User: How does a nanobody cover exposed hydrophobic side chains on a mostly helical surface while accommodating the charges among them? The target is a Mesorhizobium RelE/ParE family toxin, from a type II toxin-antitoxin system.

Target: MRRLIFAAQAETDLEAITEHIAKDNPFRAVTFLQELRSACFELRAMPERYSLIPRYQSSGIRRRVHDNYLIFFHVGTDTVEILHVLHGAMDYEQILFPGA

Starting nanobody: EVQLVESGGGLVQPGRSLTLSCAASGFTVSRSLMGWYRQAPGKQRELVALILRERTDYADSVKGRFTISRDNAKNSIYLQMNSLRPEDTALYYCAKIVYVERDVDSNDMFYWGQGTQVTVSS

Reply: Burying nonpolar surface is generally favorable, but taking water from a charge is costly unless a partner replaces it. All structures and outcomes here are computed, with no experimental confirmation. Numbering is sequential along each chain, not by an antibody scheme. Every change is in the binder, and each mutant is compared with the reference, the best design so far.

User: What does Y99M do in CDR3?

Reply: Computed binding goes down. Tyrosine lies against target L14, E15, T18 and L33, and its backbone hydrogen-bonds to R37. Methionine loses L14 and that bond, suggesting that the broad ring fills this surface better.

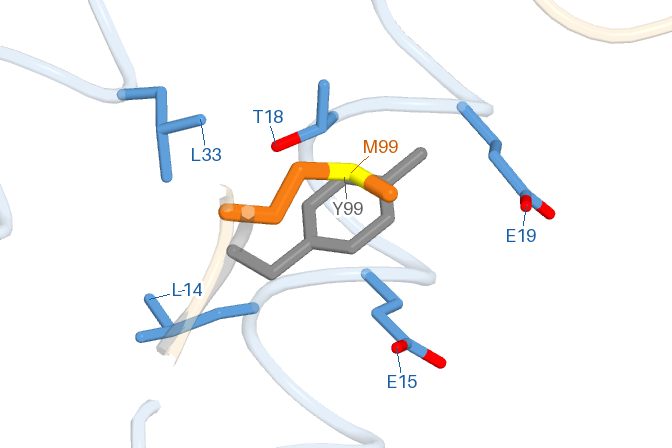
Y99M, old side chain gray and new orange, with target L14, E15, T18 and L33 in blue. In every panel, a dashed line is a polar contact in that particular model; the text counts only contacts that most of the models share.

User: And V98S, next door?

Reply: The modelled interface is about as good as before. Valine and serine both only graze target L33 and R37, so there seems to be little packing to lose.

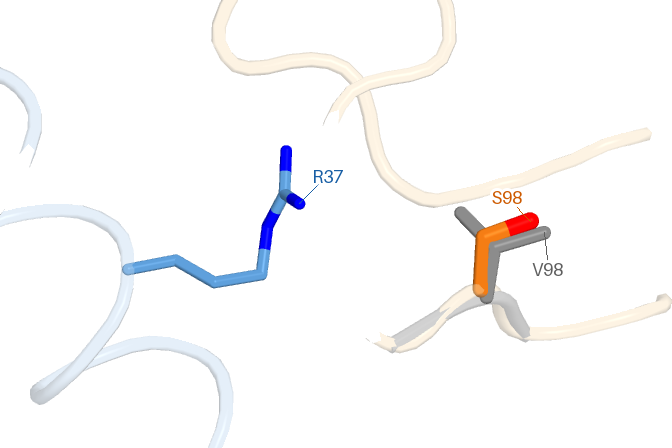
V98S beside target R37.

User: What about V98W?

Reply: This mutant is a poorer predicted binder. Tryptophan rests against target R37, but binder D57 loses its hydrogen bond to the target F27 backbone. The added bulk may disturb the fit elsewhere.

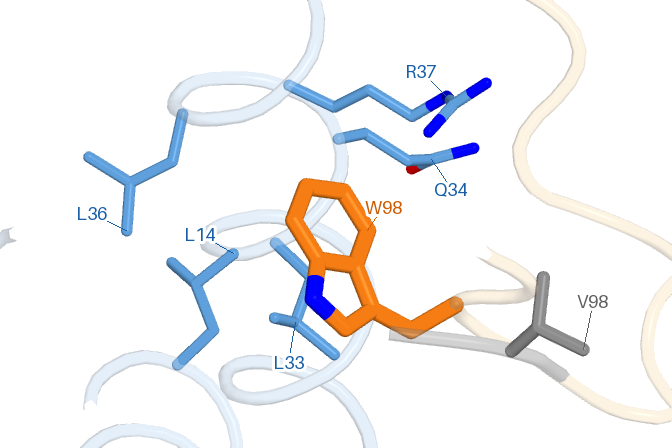
V98W near target L33, Q34 and R37.

User: How does L50Y/M109Y fare, in CDR2 and CDR3?

Reply: Computed binding drops sharply. In the reference, binder L50 meets target P26, F27 and V30, while binder M109 meets target L33, Q34 and R37. The mutant cannot be placed reliably, so its contacts are unknown, and neither tyrosine can be blamed alone.

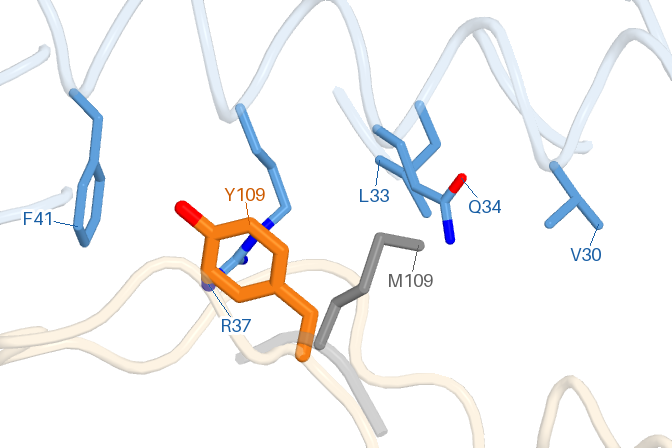
M109Y with target L33, Q34 and R37.

User: And M109F?

Reply: It is a far better predicted binder and becomes the reference. Phenylalanine keeps target L33 and R37, gives up Q34 and reaches F6 and L14, plausibly because a rigid, nonpolar ring suits that hydrophobic patch. Elsewhere, binder K96 gains a salt bridge to target E15, and binder V98 reaches target L14.

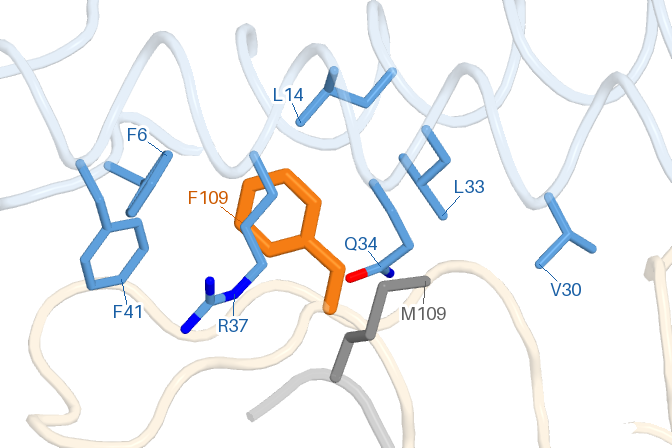
M109F among target F6, L14, L33 and R37.

User: With F109 carried forward, what does L52W/D103T do?

Reply: Computed binding is essentially unchanged. In CDR2, tryptophan covers target E19 and A22 as leucine does. In CDR3, threonine gives up aspartate's salt bridge to target R3. That bridge may be dispensable, or the changes may offset each other.

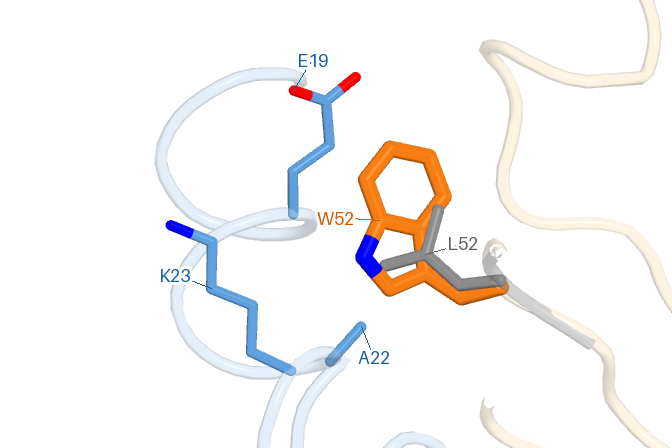
L52W beside target E19, A22 and K23.

User: What about M34L/V100T?

Reply: The modelled interface deteriorates. CDR1 position 34 has no lasting target contact either way. In CDR3, T100 keeps target F6 and E11 and adds L14, but loses valine's backbone hydrogen bond to E11. A hydroxyl may be unwelcome there, though this pair does not isolate it.

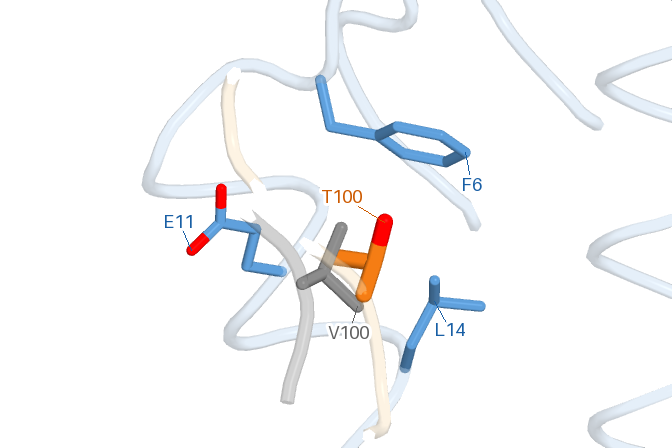
V100T with target F6, E11 and L14.

User: And R55F/F110S?

Reply: Predicted binding goes down. CDR2 position 55 trades a hydrogen bond to the target D24 backbone for contact with A22 and K23. CDR3 position 110 loses its light touch on target V30, L33 and Q34. The binder also shifts, leaving the cause unresolved.

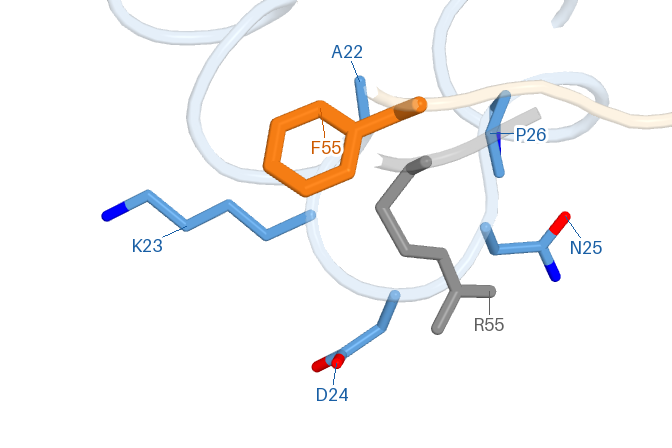
R55F near target A22, K23 and D24.

User: What does F110D do?

Reply: It makes a poorer predicted binder. Aspartate replaces the ring's glancing contacts with a salt bridge to target R37, but binder K96 loses its bridge to target E15, and binder L52 leaves target E19. Those losses may outweigh the gain.

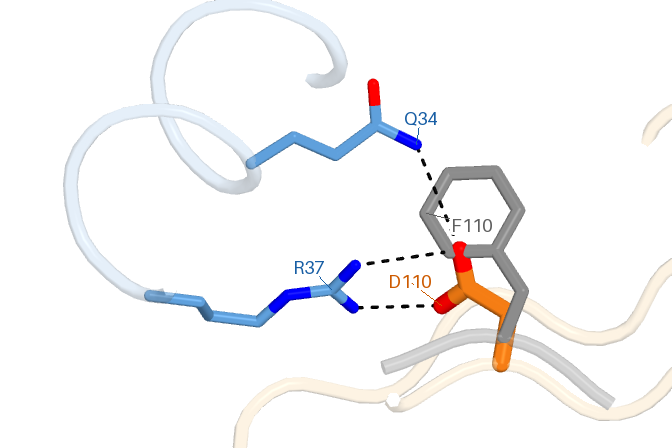
F110D with target Q34 and R37, the old binder overlaid on the new pose.

User: How about L52I?

Reply: The modelled interface deteriorates badly. Both isomers contact target E19 and A22, so local contacts do not explain it. Branching nearer the backbone might alter how CDR2 sits.

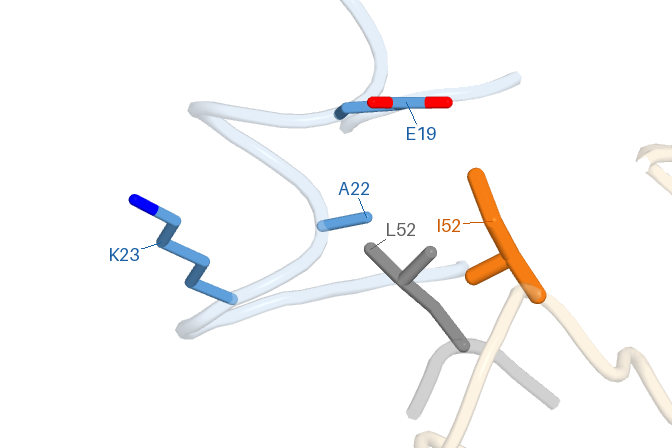
L52I beside target E19, A22 and K23.

User: And R102W, in CDR3?

Reply: Computed binding falls steeply. Arginine lies against target I5, pairs backbone to backbone with F6 and forms a salt bridge with E81. Tryptophan only brushes I5 and F6, apparently replacing neither the charge pairing nor the hold on the strand.

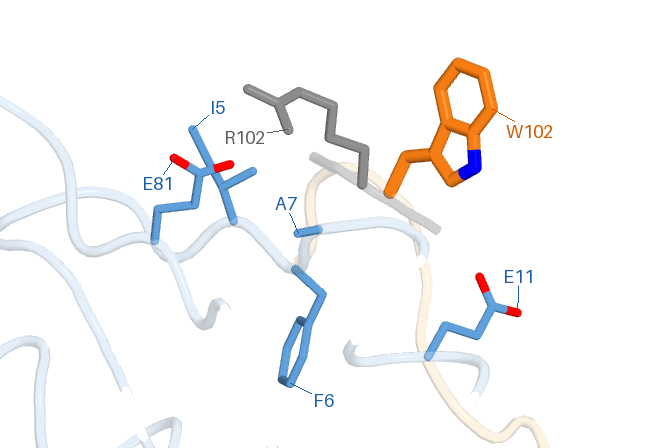
R102W near target I5, F6 and E81.

User: What does R31H do in CDR1?

Reply: Predicted binding stays about level. Arginine scarcely reaches target E19 and histidine makes no stable contact, as expected of a peripheral position.

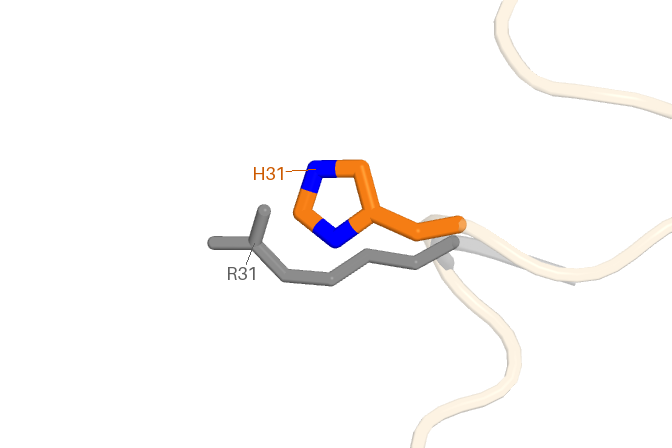
R31H, with no target residue close enough to draw.

User: And R55D?

Reply: This is a much poorer predicted binder. The hydrogen bond to the target D24 backbone disappears, leaving faint contact with A22, K23 and P26. Aspartate, like phenylalanine, lacks a side-chain donor for a backbone carbonyl, which may account for the loss.

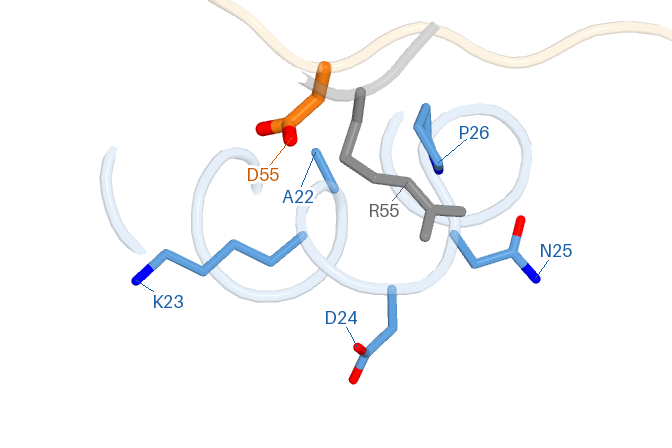
R55D near target K23, D24 and P26.

User: What happens with V98H/V100Y?

Reply: Computed binding goes far down. Binder V98 now sits against target L14, E15 and T18, whereas histidine only skims R37. Y100 retains target F6 and E11 but loses the backbone hydrogen bond to E11. Either larger residue could be unseating the loop.

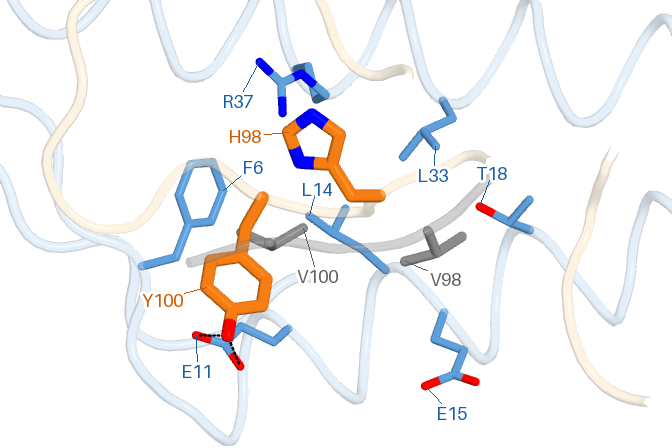
V98H/V100Y with target F6, E11, L14, E15 and R37.

User: And V98P/E101K?

Reply: The modelled interface improves, making this mutant the reference. Proline contacts target E15, T18 and L33, exchanging L14 for L33, and its ring may steady CDR3. Position 101 only grazes target F6 with either charge, although longer-range electrostatics could matter. Neither change earns the credit alone.

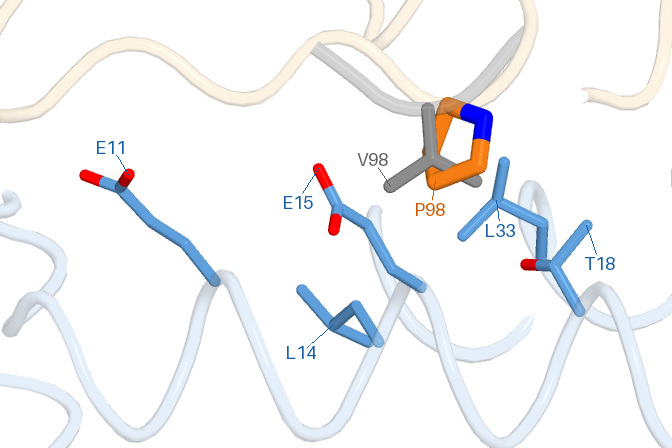
V98P among target E15, T18 and L33.

User: With both changes carried forward, what does V100T do?

Reply: Predicted binding drops heavily. Threonine contacts target F6 and E11 just as valine does. Since their shapes are similar, a likely cost is burying a hydroxyl where a methyl belongs.

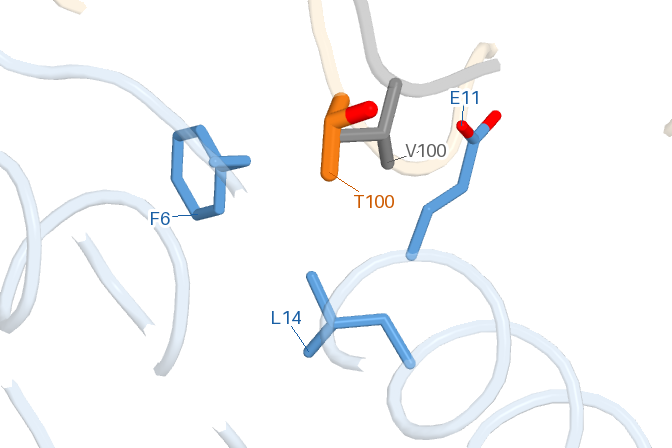
V100T beside target F6, E11 and L14.

User: How about R31K/F110W?

Reply: The mutant is a poorer predicted binder. Lysine loses arginine's faint touch on target E19. Tryptophan engages target V30, L33 and Q34 more fully than phenylalanine, but binder I97 loses target V30, and binder D108 loses its backbone hydrogen bond to target Q34. The larger ring may crowd its neighbors, though it is not tested alone.

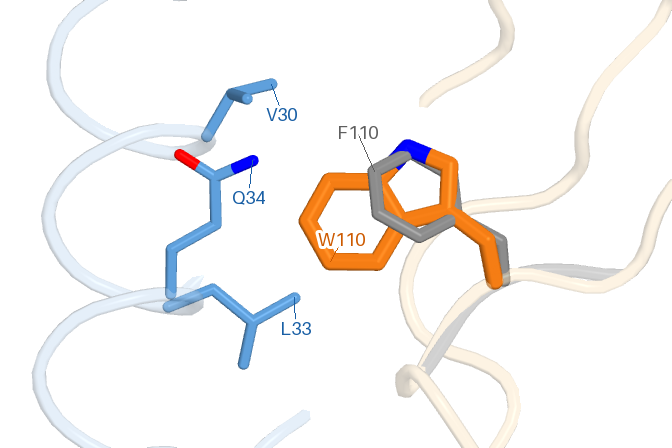
F110W against target V30, L33 and Q34.

User: And R102V?

Reply: The modelled interface deteriorates severely. Arginine's interactions with target I5, F6 and E81 give way to slight contact with L4 and F6, and the binder shifts. As with tryptophan, losing the long, positive side chain seems costly.

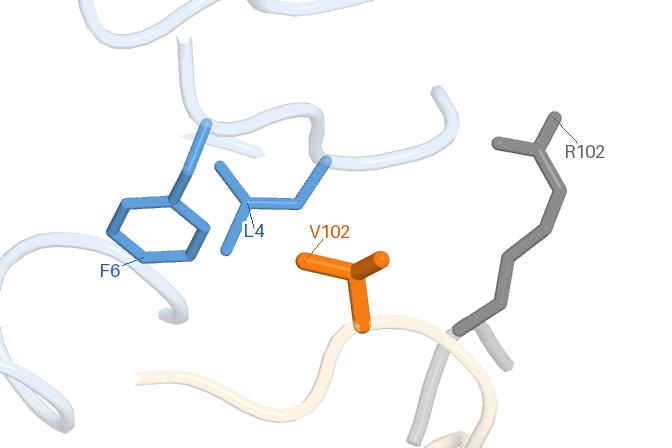
R102V near target L4 and F6, the old binder overlaid on the new pose.

User: What does F110D do on this reference?

Reply: Computed binding goes up, and the change is kept. Where phenylalanine only skims target V30 and Q34, aspartate forms a salt bridge with R37 and a hydrogen bond to Q34 as the binder repositions. The same change lowers predicted binding without V98P/E101K, so that pair may let the loop present the carboxylate to both partners.

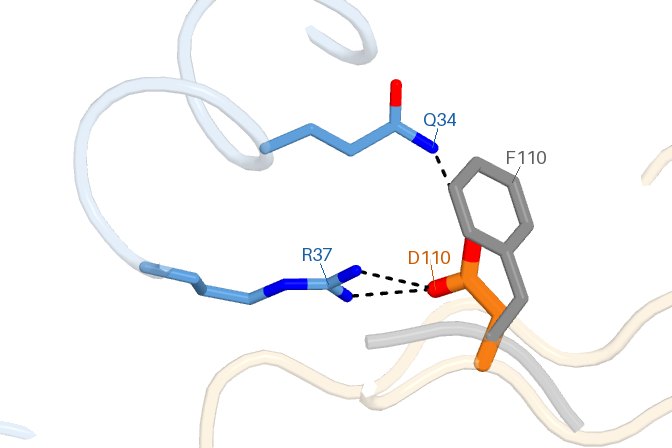
F110D with target Q34 and R37, the old binder overlaid on the new pose.

User: Which design ranks highest, and what does this target want?

Reply: The best is V98P/E101K/M109F/F110D, a far better predicted binder than the start.

Its sequence: EVQLVESGGGLVQPGRSLTLSCAASGFTVSRSLMGWYRQAPGKQRELVALILRERTDYADSVKGRFTISRDNAKNSIYLQMNSLRPEDTALYYCAKIPYVKRDVDSNDFDYWGQGTQVTVSS

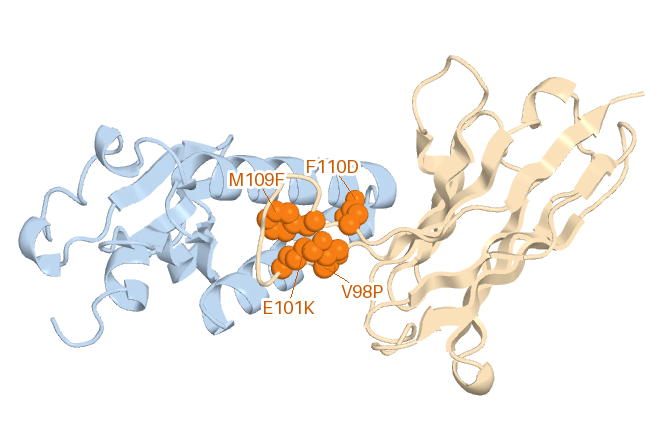
The final complex, target pale blue and binder pale orange, with side chains that differ from the start as orange spheres.

The predictions favor a largely nonpolar CDR3 core: phenylalanine at 109 against target F6, R37 and F41, tyrosine at 99 across target L14, E15, T18 and L33, and valine at 100 against target F6 and E11. Binder L47, L50, D57 and A59 cover a second patch around target P26, F27 and V30.

Polar partners complete the modelled interface: binder R53 pairs with target E19, and binder D110 with target Q34 and R37, the aspartate being favored only alongside P98 and K101. The predictions also favor keeping binder L52, R55 and R102, although their earlier contacts do not all persist in the final pose. They disfavor large rings at 98, a hydroxyl at 100, isoleucine at 52, an acid at 55 and hydrophobic replacements at 102.